User: An exposed protein strand rich in charged side chains is a hard place to bind, since water already satisfies its polar groups and there is little greasy surface to bury. How does a minibinder approach such a site on the putative ATP-dependent zinc protease domain-containing protein from Pseudomonadota?

Target: MIIGACEWVALPDLGISQLRARVDTGAKSCAMHASDIEQVERDGVSFAIFHVPIGRHEATRWQRCEAEVRRIRRVRNTSGELEERLTIRTPVVIGHSRWDVDITLTNREKMRYRMLLGRTAMENHALVYPARTFLQGKPRL

Starting binder: MEKEMTLDELEEELKKTNGGKSLLKFLKKNGKFYNLKNPKAKYDEKKKIVYLKYEEGGKEKNYKIRKIKER

Predicted complex (target, then binder):
């Protein structure tokens, strides 16, 4: 499918029906703004529990999400502090298309787009036309 | 060595810090602080990890929770 510089996405297994994503060919993996990220292990199986902001400004609702952990990496930020980056795997819907993607969760309140769509998500699924936006319309669930 | 404690003792220990208070709120919201059969807890304050053991359906269950260190 052909996608623009940004698109509407759904993350149905996370209970997110519509979220704006920036198409970022400079990023290998998807990223999504999330806060209050907790790792829960239940009898040896690791899950992430986190919250994603939905809506605008003062009408923002925090959607509680749960997903199985794909991996956790330790990285240094620009301040030299160690951070943990947790990656989930979950289906994405753009237009009429649905497929599994890896999404790295970050807690960055200043992010302009709540989700970035990276190269691994676009591989074998999308061609980018950077001169347009929202070519696929609202996600079809 | 983390000491085994009761859920009442765990609550008092978690209230001492903001990280602990966050874990306590999560445990209560997810029902892991109420109506557990034979609960035993440990708290690793340095790593901010809570461990719970309890009985469910005649089996020992293990539950572990920690905060992810965010950007």
């Amino acid at each position: 499918m052909i996608i623009g510089a940004c698109e509407w996405v759904a993350l149905p297994d996370l209970g997110i029906s519509q979220l704006r994503a920036r198409v970022d060919t400079g990023a290998k993996s998807c990223a999504m703004h999330a806060s209050d990220i907790e790792q829960v292990e239940r009898d040896g199986v690791s899950f992430a529990i986190f919250h994603v902001p939905i809506g605008r400004h003062e009408a923002t609702r925090w959607q509680r999400c749960e997903a199985e952990v794909r991996r956790i990496r330790r990285v240094r930020n620009t301040s030299g502090e160690l951070e943990e980056r947790l990656t989930i795997r979950t289906p994405v819907v753009i237009g009429h298309s649905r497929w599994d993607v890896d999404i790295t969760l970050t807690n960055r309140e200043k992010m302009r787009y709540r989700m970035l769509l990276g190269r691994t998500a676009m591989e074998n699924h999308a061609l980018v036309y950077p001169a347009r936006t929202f070519l696929q319309g609202k996600p079809r669930l | 060595m983390e000491k085994e404690m009761t859920l009442d003792e765990l609550e008092e220990e978690l209230k001492k810090t903001n990280g602990g208070k966050s874990l306590l709120k999560f445990l209560k919201k997810n029902g892991k602080f109420y109506n557990l059969k034979n609960p035993k807890a440990k708290y690793d304050e340095k790593k901010k990890i809570v461990y719970l053991k309890y009985e469910e359906g005649g089996k020992e269950k293990n539950y572990k929770i920690r905060k992810i260190k965010e950007r």

Expert: It pairs backbone with backbone. The binder's third strand and the following loop hydrogen-bond to target Ile37, Gln39, Glu41 and Asp43. Binder Phe26, Tyr63 and Ile65 gather around target Val40, while binder lysines and an arginine meet nearby carboxylates. All structures and outcomes here come from computation, and none is measured experimentally.

User: What does K64M do as a first step?

Expert: The modelled interface holds about level. Like lysine, methionine at this strand position pairs with the backbone of target Glu41 and rests against that residue. It adds contact with target Gln39, but the binder's tail loses contacts with target Glu84 and Asn107. The start remains the incumbent, the best design so far, on which each step is built.

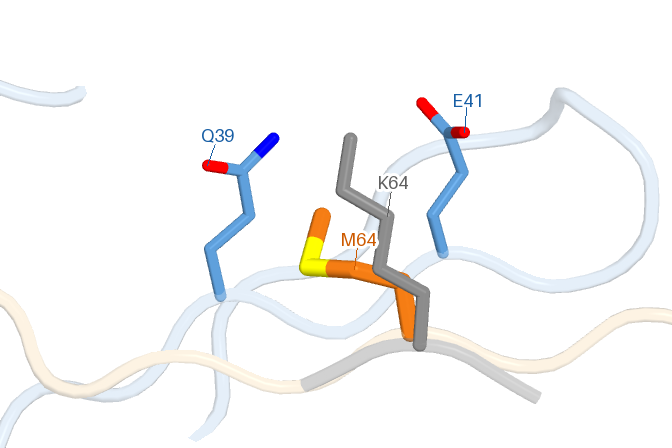
K64M beside target Gln39 and Glu41, with the old side chain gray, the new one orange and target residues blue. Only one of the repeated predictions is pictured each time, with dashes for its possible hydrogen bonds; a bond that most other predictions lack is treated as absent in the text.

User: What about K61R/E70Y?

Expert: The modelled interface improves, and both substitutions enter the incumbent. In the binder's tail, Tyr70 keeps the glutamate's contacts with target Ile37 and Asn107, adds Thr106, and hydrogen-bonds to the backbone of Ala34 instead of to Asn107. On the strand, binder Arg61 preserves the salt bridge to target Asp43, though it approaches the like-charged Arg42. Removing a carboxylate near an acidic surface may help, but neither substitution is tested alone.

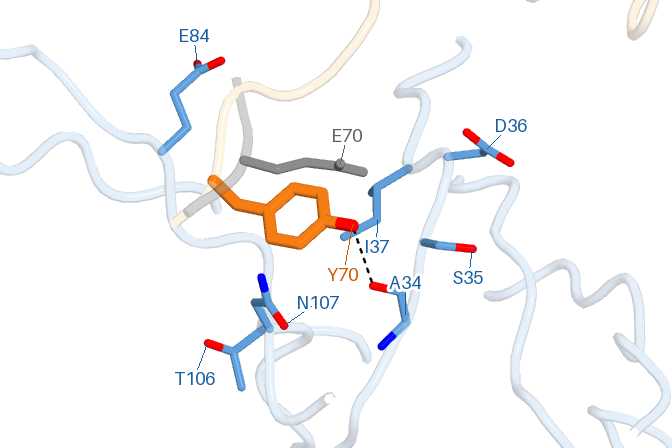
E70Y among target Ala34, Ile37, Thr106 and Asn107.

User: How does K67I fare?

Expert: It is a large predicted loss. Binder Lys67, at the end of the third strand, only grazes target Ile37, Glu38 and Glu84 in the incumbent, yet with isoleucine the binder cannot be placed reliably. Such light contacts do not explain the result, although positive charge may matter beside this acidic patch.

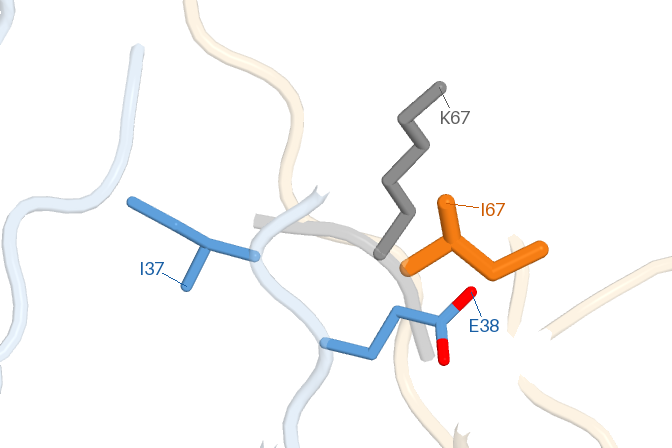
K67I beside target Ile37 and Glu38.

User: And R66Y/K69H?

Expert: The pair is predicted to destabilize the complex severely. Binder Arg66 hydrogen-bonds to target Gln39 and forms a salt bridge with Glu84, whose backbone pairs with binder Lys69 in the tail. The variant has no dependable bound arrangement. Tyrosine cannot replace that salt bridge, a plausible cause, though the histidine may contribute.

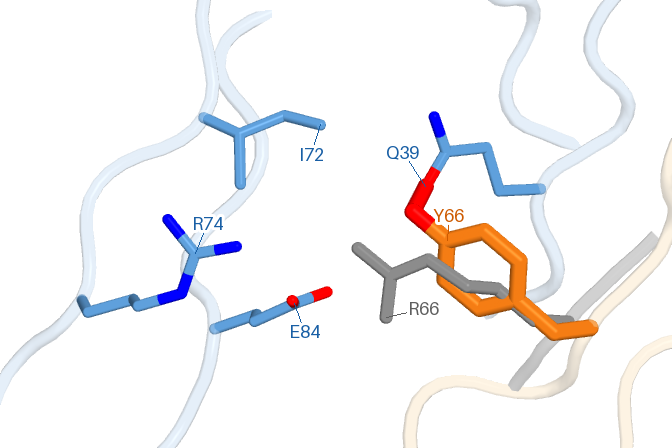
R66Y near target Gln39, Ile72, Arg74 and Glu84.

User: What happens with N62E/Y63E?

Expert: This variant is far less likely to bind, by the model. On the incumbent's pairing strand, Asn62 makes backbone hydrogen bonds with target Asp43, and Tyr63 leans on and hydrogen-bonds to target Arg42. No trustworthy pose emerges with the glutamates, perhaps because target Glu41 and Asp43 repel them.

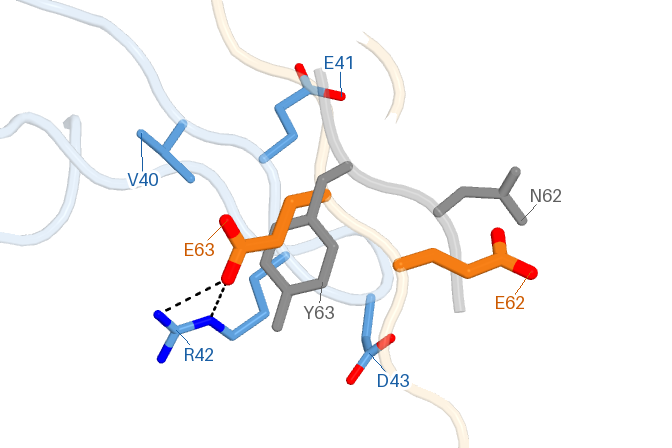
N62E/Y63E opposite target Val40, Glu41, Arg42 and Asp43.

User: What comes of K32Y/I68Y?

Expert: It underperforms in silico. Binder Ile68, just past the strand, nestles among target Ile37, Glu38, Gln39, Glu84 and Leu86. Tyrosine gives up Glu38 and Gln39 and hydrogen-bonds to the target backbone from Glu84 to Leu86, while binder Lys69 loses its backbone pairing there. In a separate binder loop, Tyr32 reaches target Val40, where Lys32 has no lasting contact. The ring at 68 may displace the tail, but the two effects cannot be separated.

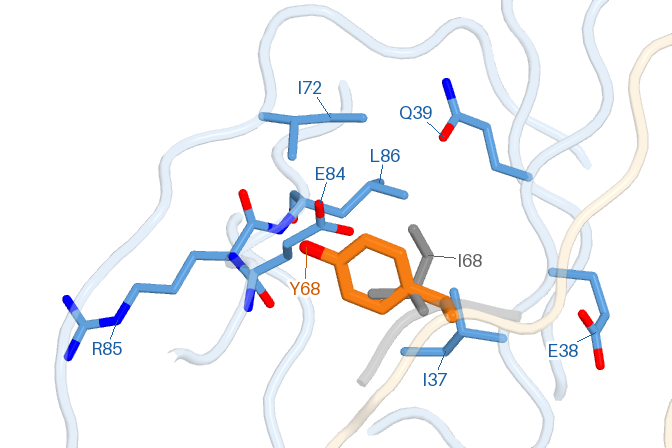
I68Y among target Ile37, Glu84, Arg85 and Leu86.

User: How about E60D/R66V?

Expert: The modelled interface deteriorates sharply. Binder Glu60 only brushes target Asp43, and Asp60 has no consistent partner. Binder Val66 lacks the arginine's links to target Gln39 and Glu84 and instead meets Glu41, with the binder docked differently. Losing the arginine seems the likelier cause, though it is not isolated.

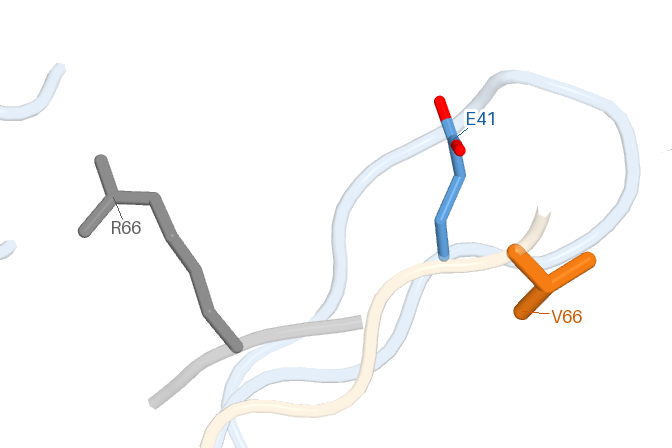
R66V near target Glu41, with the old binder superimposed on the new pose.

User: What does E56Q/Y63E give?

Expert: A large predicted loss. Position 56, on the binder's second strand, has no regular target contact before or after. Binder Glu63 touches target Val40 and Arg42 and exchanges the tyrosine's hydrogen bond for a salt bridge to Arg42. That looks attractive, but a carboxylate is probably a poor replacement for a ring beside a nonpolar valine.

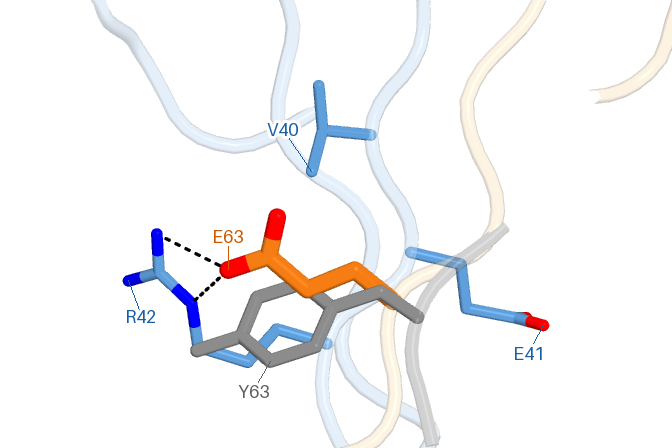
Y63E beside target Val40, Glu41 and Arg42.

User: And E56Q/Y63F?

Expert: It underperforms the incumbent in silico. Binder Phe63 lies against target Val40 and Arg42 but has no hydroxyl for the hydrogen bond, and binder Gln56 again has no steady partner. Since this step and the previous one share E56Q, the milder predicted loss here favors a ring over a carboxylate at 63. The remaining deficit could reflect either the hydroxyl or E56Q.

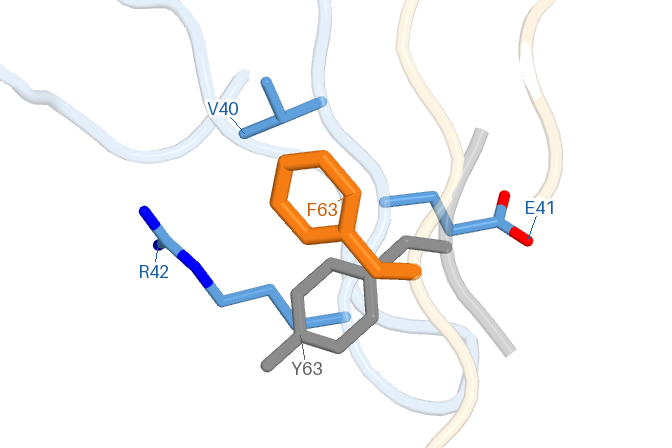
Y63F beside target Val40, Glu41 and Arg42.

User: What is the effect of Y70S?

Expert: It is predicted to destabilize the complex greatly. Binder Tyr70 spans target Ile37, Thr106 and Asn107 and bonds to the backbone of Ala34, whereas serine only skims Ile37 and Glu84. As the sole substitution, it suggests that this tail position needs more reach than serine offers.

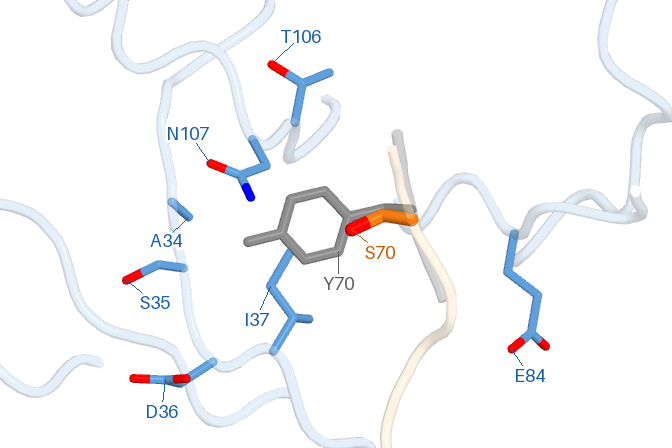
Y70S among target Ala34, Ile37, Glu84, Thr106 and Asn107.

User: How does K32F compare?

Expert: It is a predicted gain and joins the incumbent. Where the loop lysine has no settled contact, binder Phe32 rests on target Val40. Binder Phe26, on the second helix, regains contact with target Glu38, Val40 and Ile49, while binder Gly19 loses a backbone hydrogen bond to Glu38. Those shifts also occur in losing variants, so the likelier benefit is the new ring's nonpolar cover over Val40.

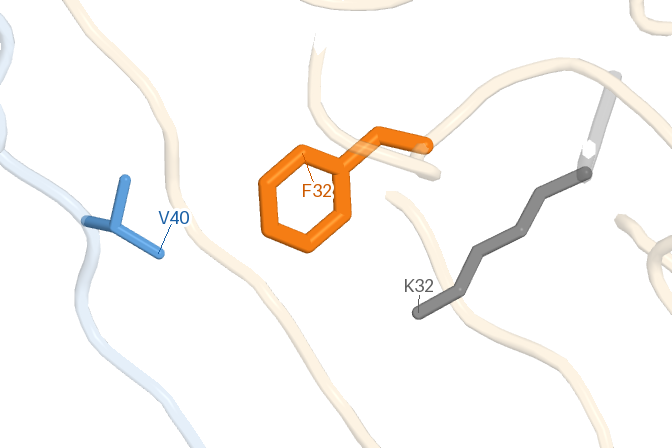
K32F beside target Val40, with the old binder superimposed on the new pose.

User: What about K64R/Y70Q?

Expert: The pair outperforms in silico, and both substitutions carry forward. Binder Arg64 keeps the backbone pairing with target Glu41 but loses the lysine's packing. Binder Gln70 still lies against target Ile37, giving up Ala34, Thr106 and Asn107. These sparser contacts do not explain the gain, and neither substitution can take sole credit.

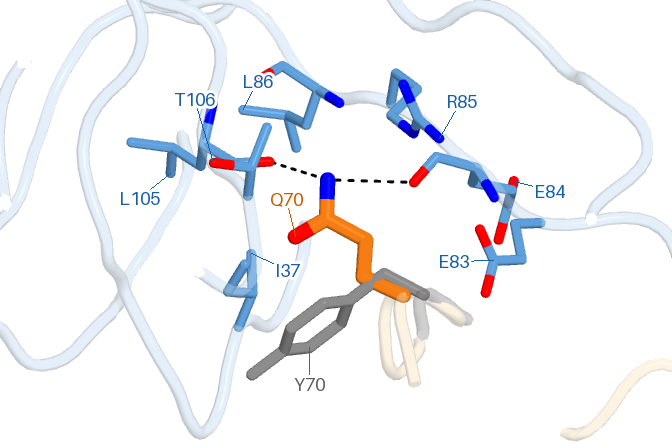
Y70Q near target Ile37, Glu84, Leu86 and Thr106.

User: Where does F26M/I68F land?

Expert: It is much less likely to bind, by the model. Binder Met26 leaves target Val40 and Ile49 for Asp36 and Ile37. Binder Phe68 keeps its backbone bond to target Ile37 but trades Gln39 for Ile72 and Arg85. Despite new contacts from binder Lys29, binder Glu56 and Tyr63 lose the polar links to target Arg42 that they have in the incumbent. Uncovering Val40 or adding bulk at 68 could each be responsible.

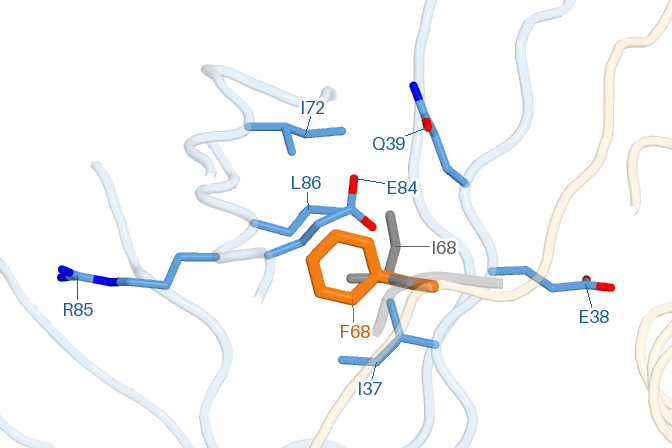
I68F among target Ile37, Gln39, Ile72, Arg85 and Leu86.

User: What follows from R61K/Q70D?

Expert: The modelled interface deteriorates badly. Binder Arg61 touches target Arg42 and forms a salt bridge with Asp43, but lysine hardly reaches either. Binder Asp70 loses the glutamine's packing against target Ile37 and brings negative charge near Glu83 and Glu84. Both changes may hurt, and a new salt bridge from binder Arg64 to target Glu41 does not make up for them.

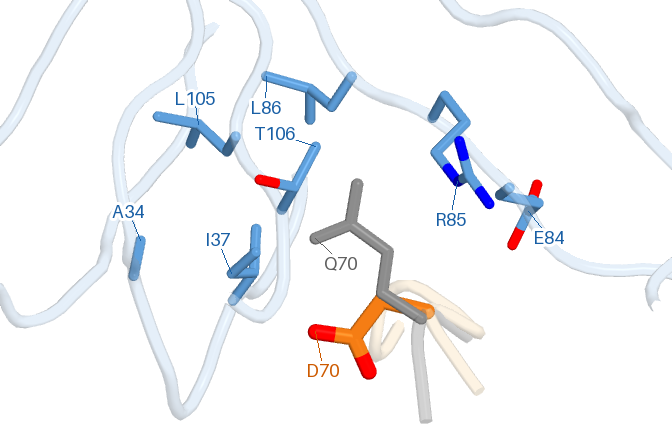
Q70D near target Ala34, Ile37 and Glu84.

User: And Y63E/K67I?

Expert: It underperforms heavily in silico. The incumbent's Tyr63 covers target Val40 and bonds to Arg42, and its Lys67 now forms a salt bridge with target Glu38. Replacing both leaves no credible placement for the binder, consistent with the earlier steps containing either substitution.

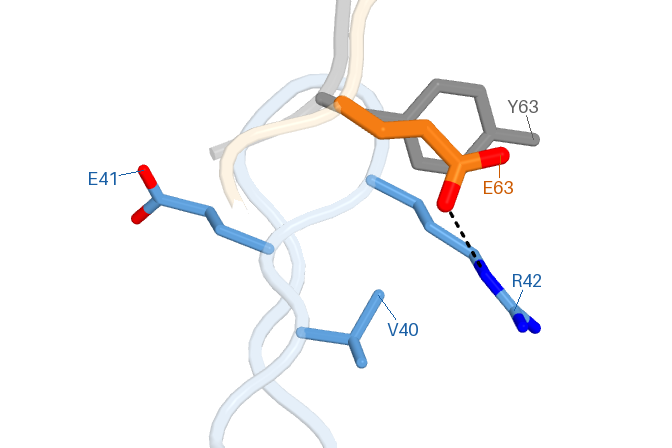
Y63E opposite target Val40, Glu41 and Arg42.

User: How does R66E/I68G turn out?

Expert: It is a steep predicted loss. Binder Arg66 and Ile68 both engage target Gln39 and Glu84, with the isoleucine also covering Ile37 and Leu86. The variant's pose is too uncertain to read. Presumably glutamate turns attraction to Glu84 into repulsion, while glycine removes nonpolar packing and loosens the backbone.

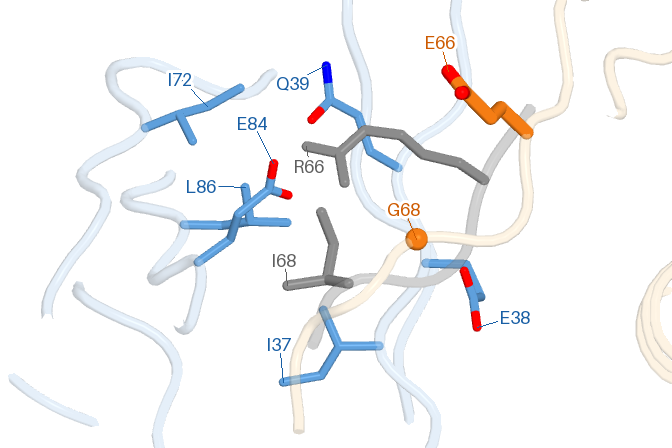
R66E/I68G near target Ile37, Gln39, Glu84 and Leu86.

User: What does K67R/R71Y do?

Expert: It is about as likely to bind, by the model, so the incumbent stays. Binder Arg67 keeps the salt bridge to target Glu38 and adds one to Asp36. At the binder's terminus, Tyr71 lies against target Glu81 and Glu83, where arginine makes only glancing contact. The added contacts bring no clear benefit, possibly because water competes well for these charged groups.

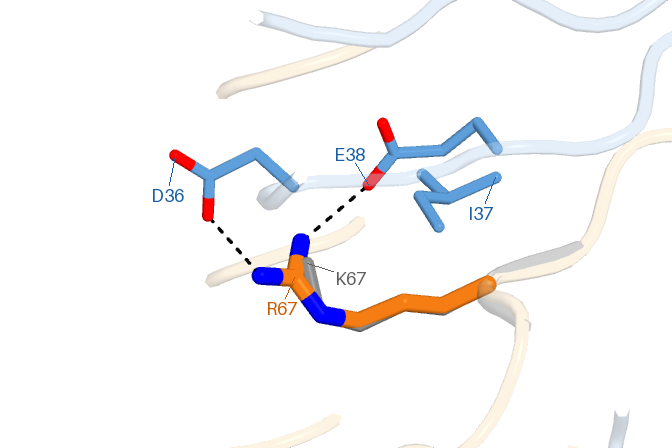
K67R beside target Asp36, Ile37 and Glu38.

User: Which design is best overall?

Expert: The one carrying K32F/K61R/K64R/E70Q relative to the start. It far outperforms the start in silico, and its interface is predicted with confidence.

Final binder: MEKEMTLDELEEELKKTNGGKSLLKFLKKNGFFYNLKNPKAKYDEKKKIVYLKYEEGGKERNYRIRKIKQR

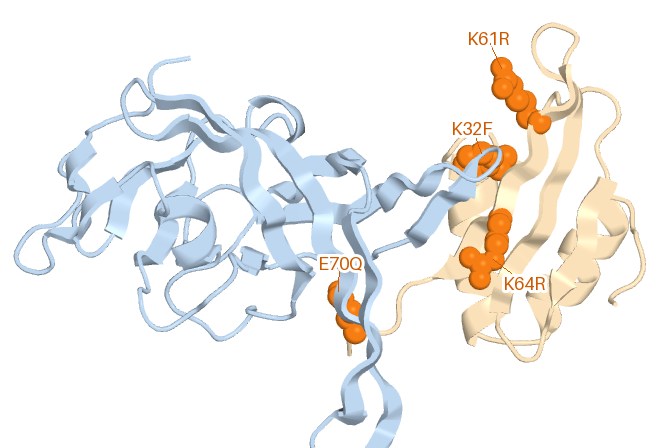
The final complex, with the target pale blue, the binder pale orange and side chains that differ from the start as orange spheres.

User: So what does this target want from a binder?

Expert: The predictions favor a strand whose backbone, at binder positions 62, 64, 66 and 68, pairs with target Asp43, Glu41, Gln39 and Ile37, followed by a backbone link from position 69 to target Glu84.

They favor nonpolar cover over target Val40 from binder Phe26, Phe32, Tyr63 and Ile65, with the tyrosine also bonding to target Arg42. Phe32 is the only gain traced to a single substitution. At binder position 68, isoleucine appears to suit target Ile37 and Leu86 better than aromatic rings or glycine, although those all come with a second substitution.

Positive side chains are preferred opposite the target's carboxylates: binder Arg61 at Asp43, Arg66 at Glu84, and lysine or arginine at 67 beside Glu38. Binder position 70 does best with glutamine or tyrosine, both uncharged and long enough to reach target Ile37, while positions 64 and 71 seem tolerant.

The predictions disfavor variants that add acids to the pairing strand, remove the positive charge at 66 or 67, or shorten position 70 to serine or aspartate. They also give no assured reward for an extra salt bridge or hydrogen bond, particularly when it comes at the expense of nonpolar cover or backbone pairing.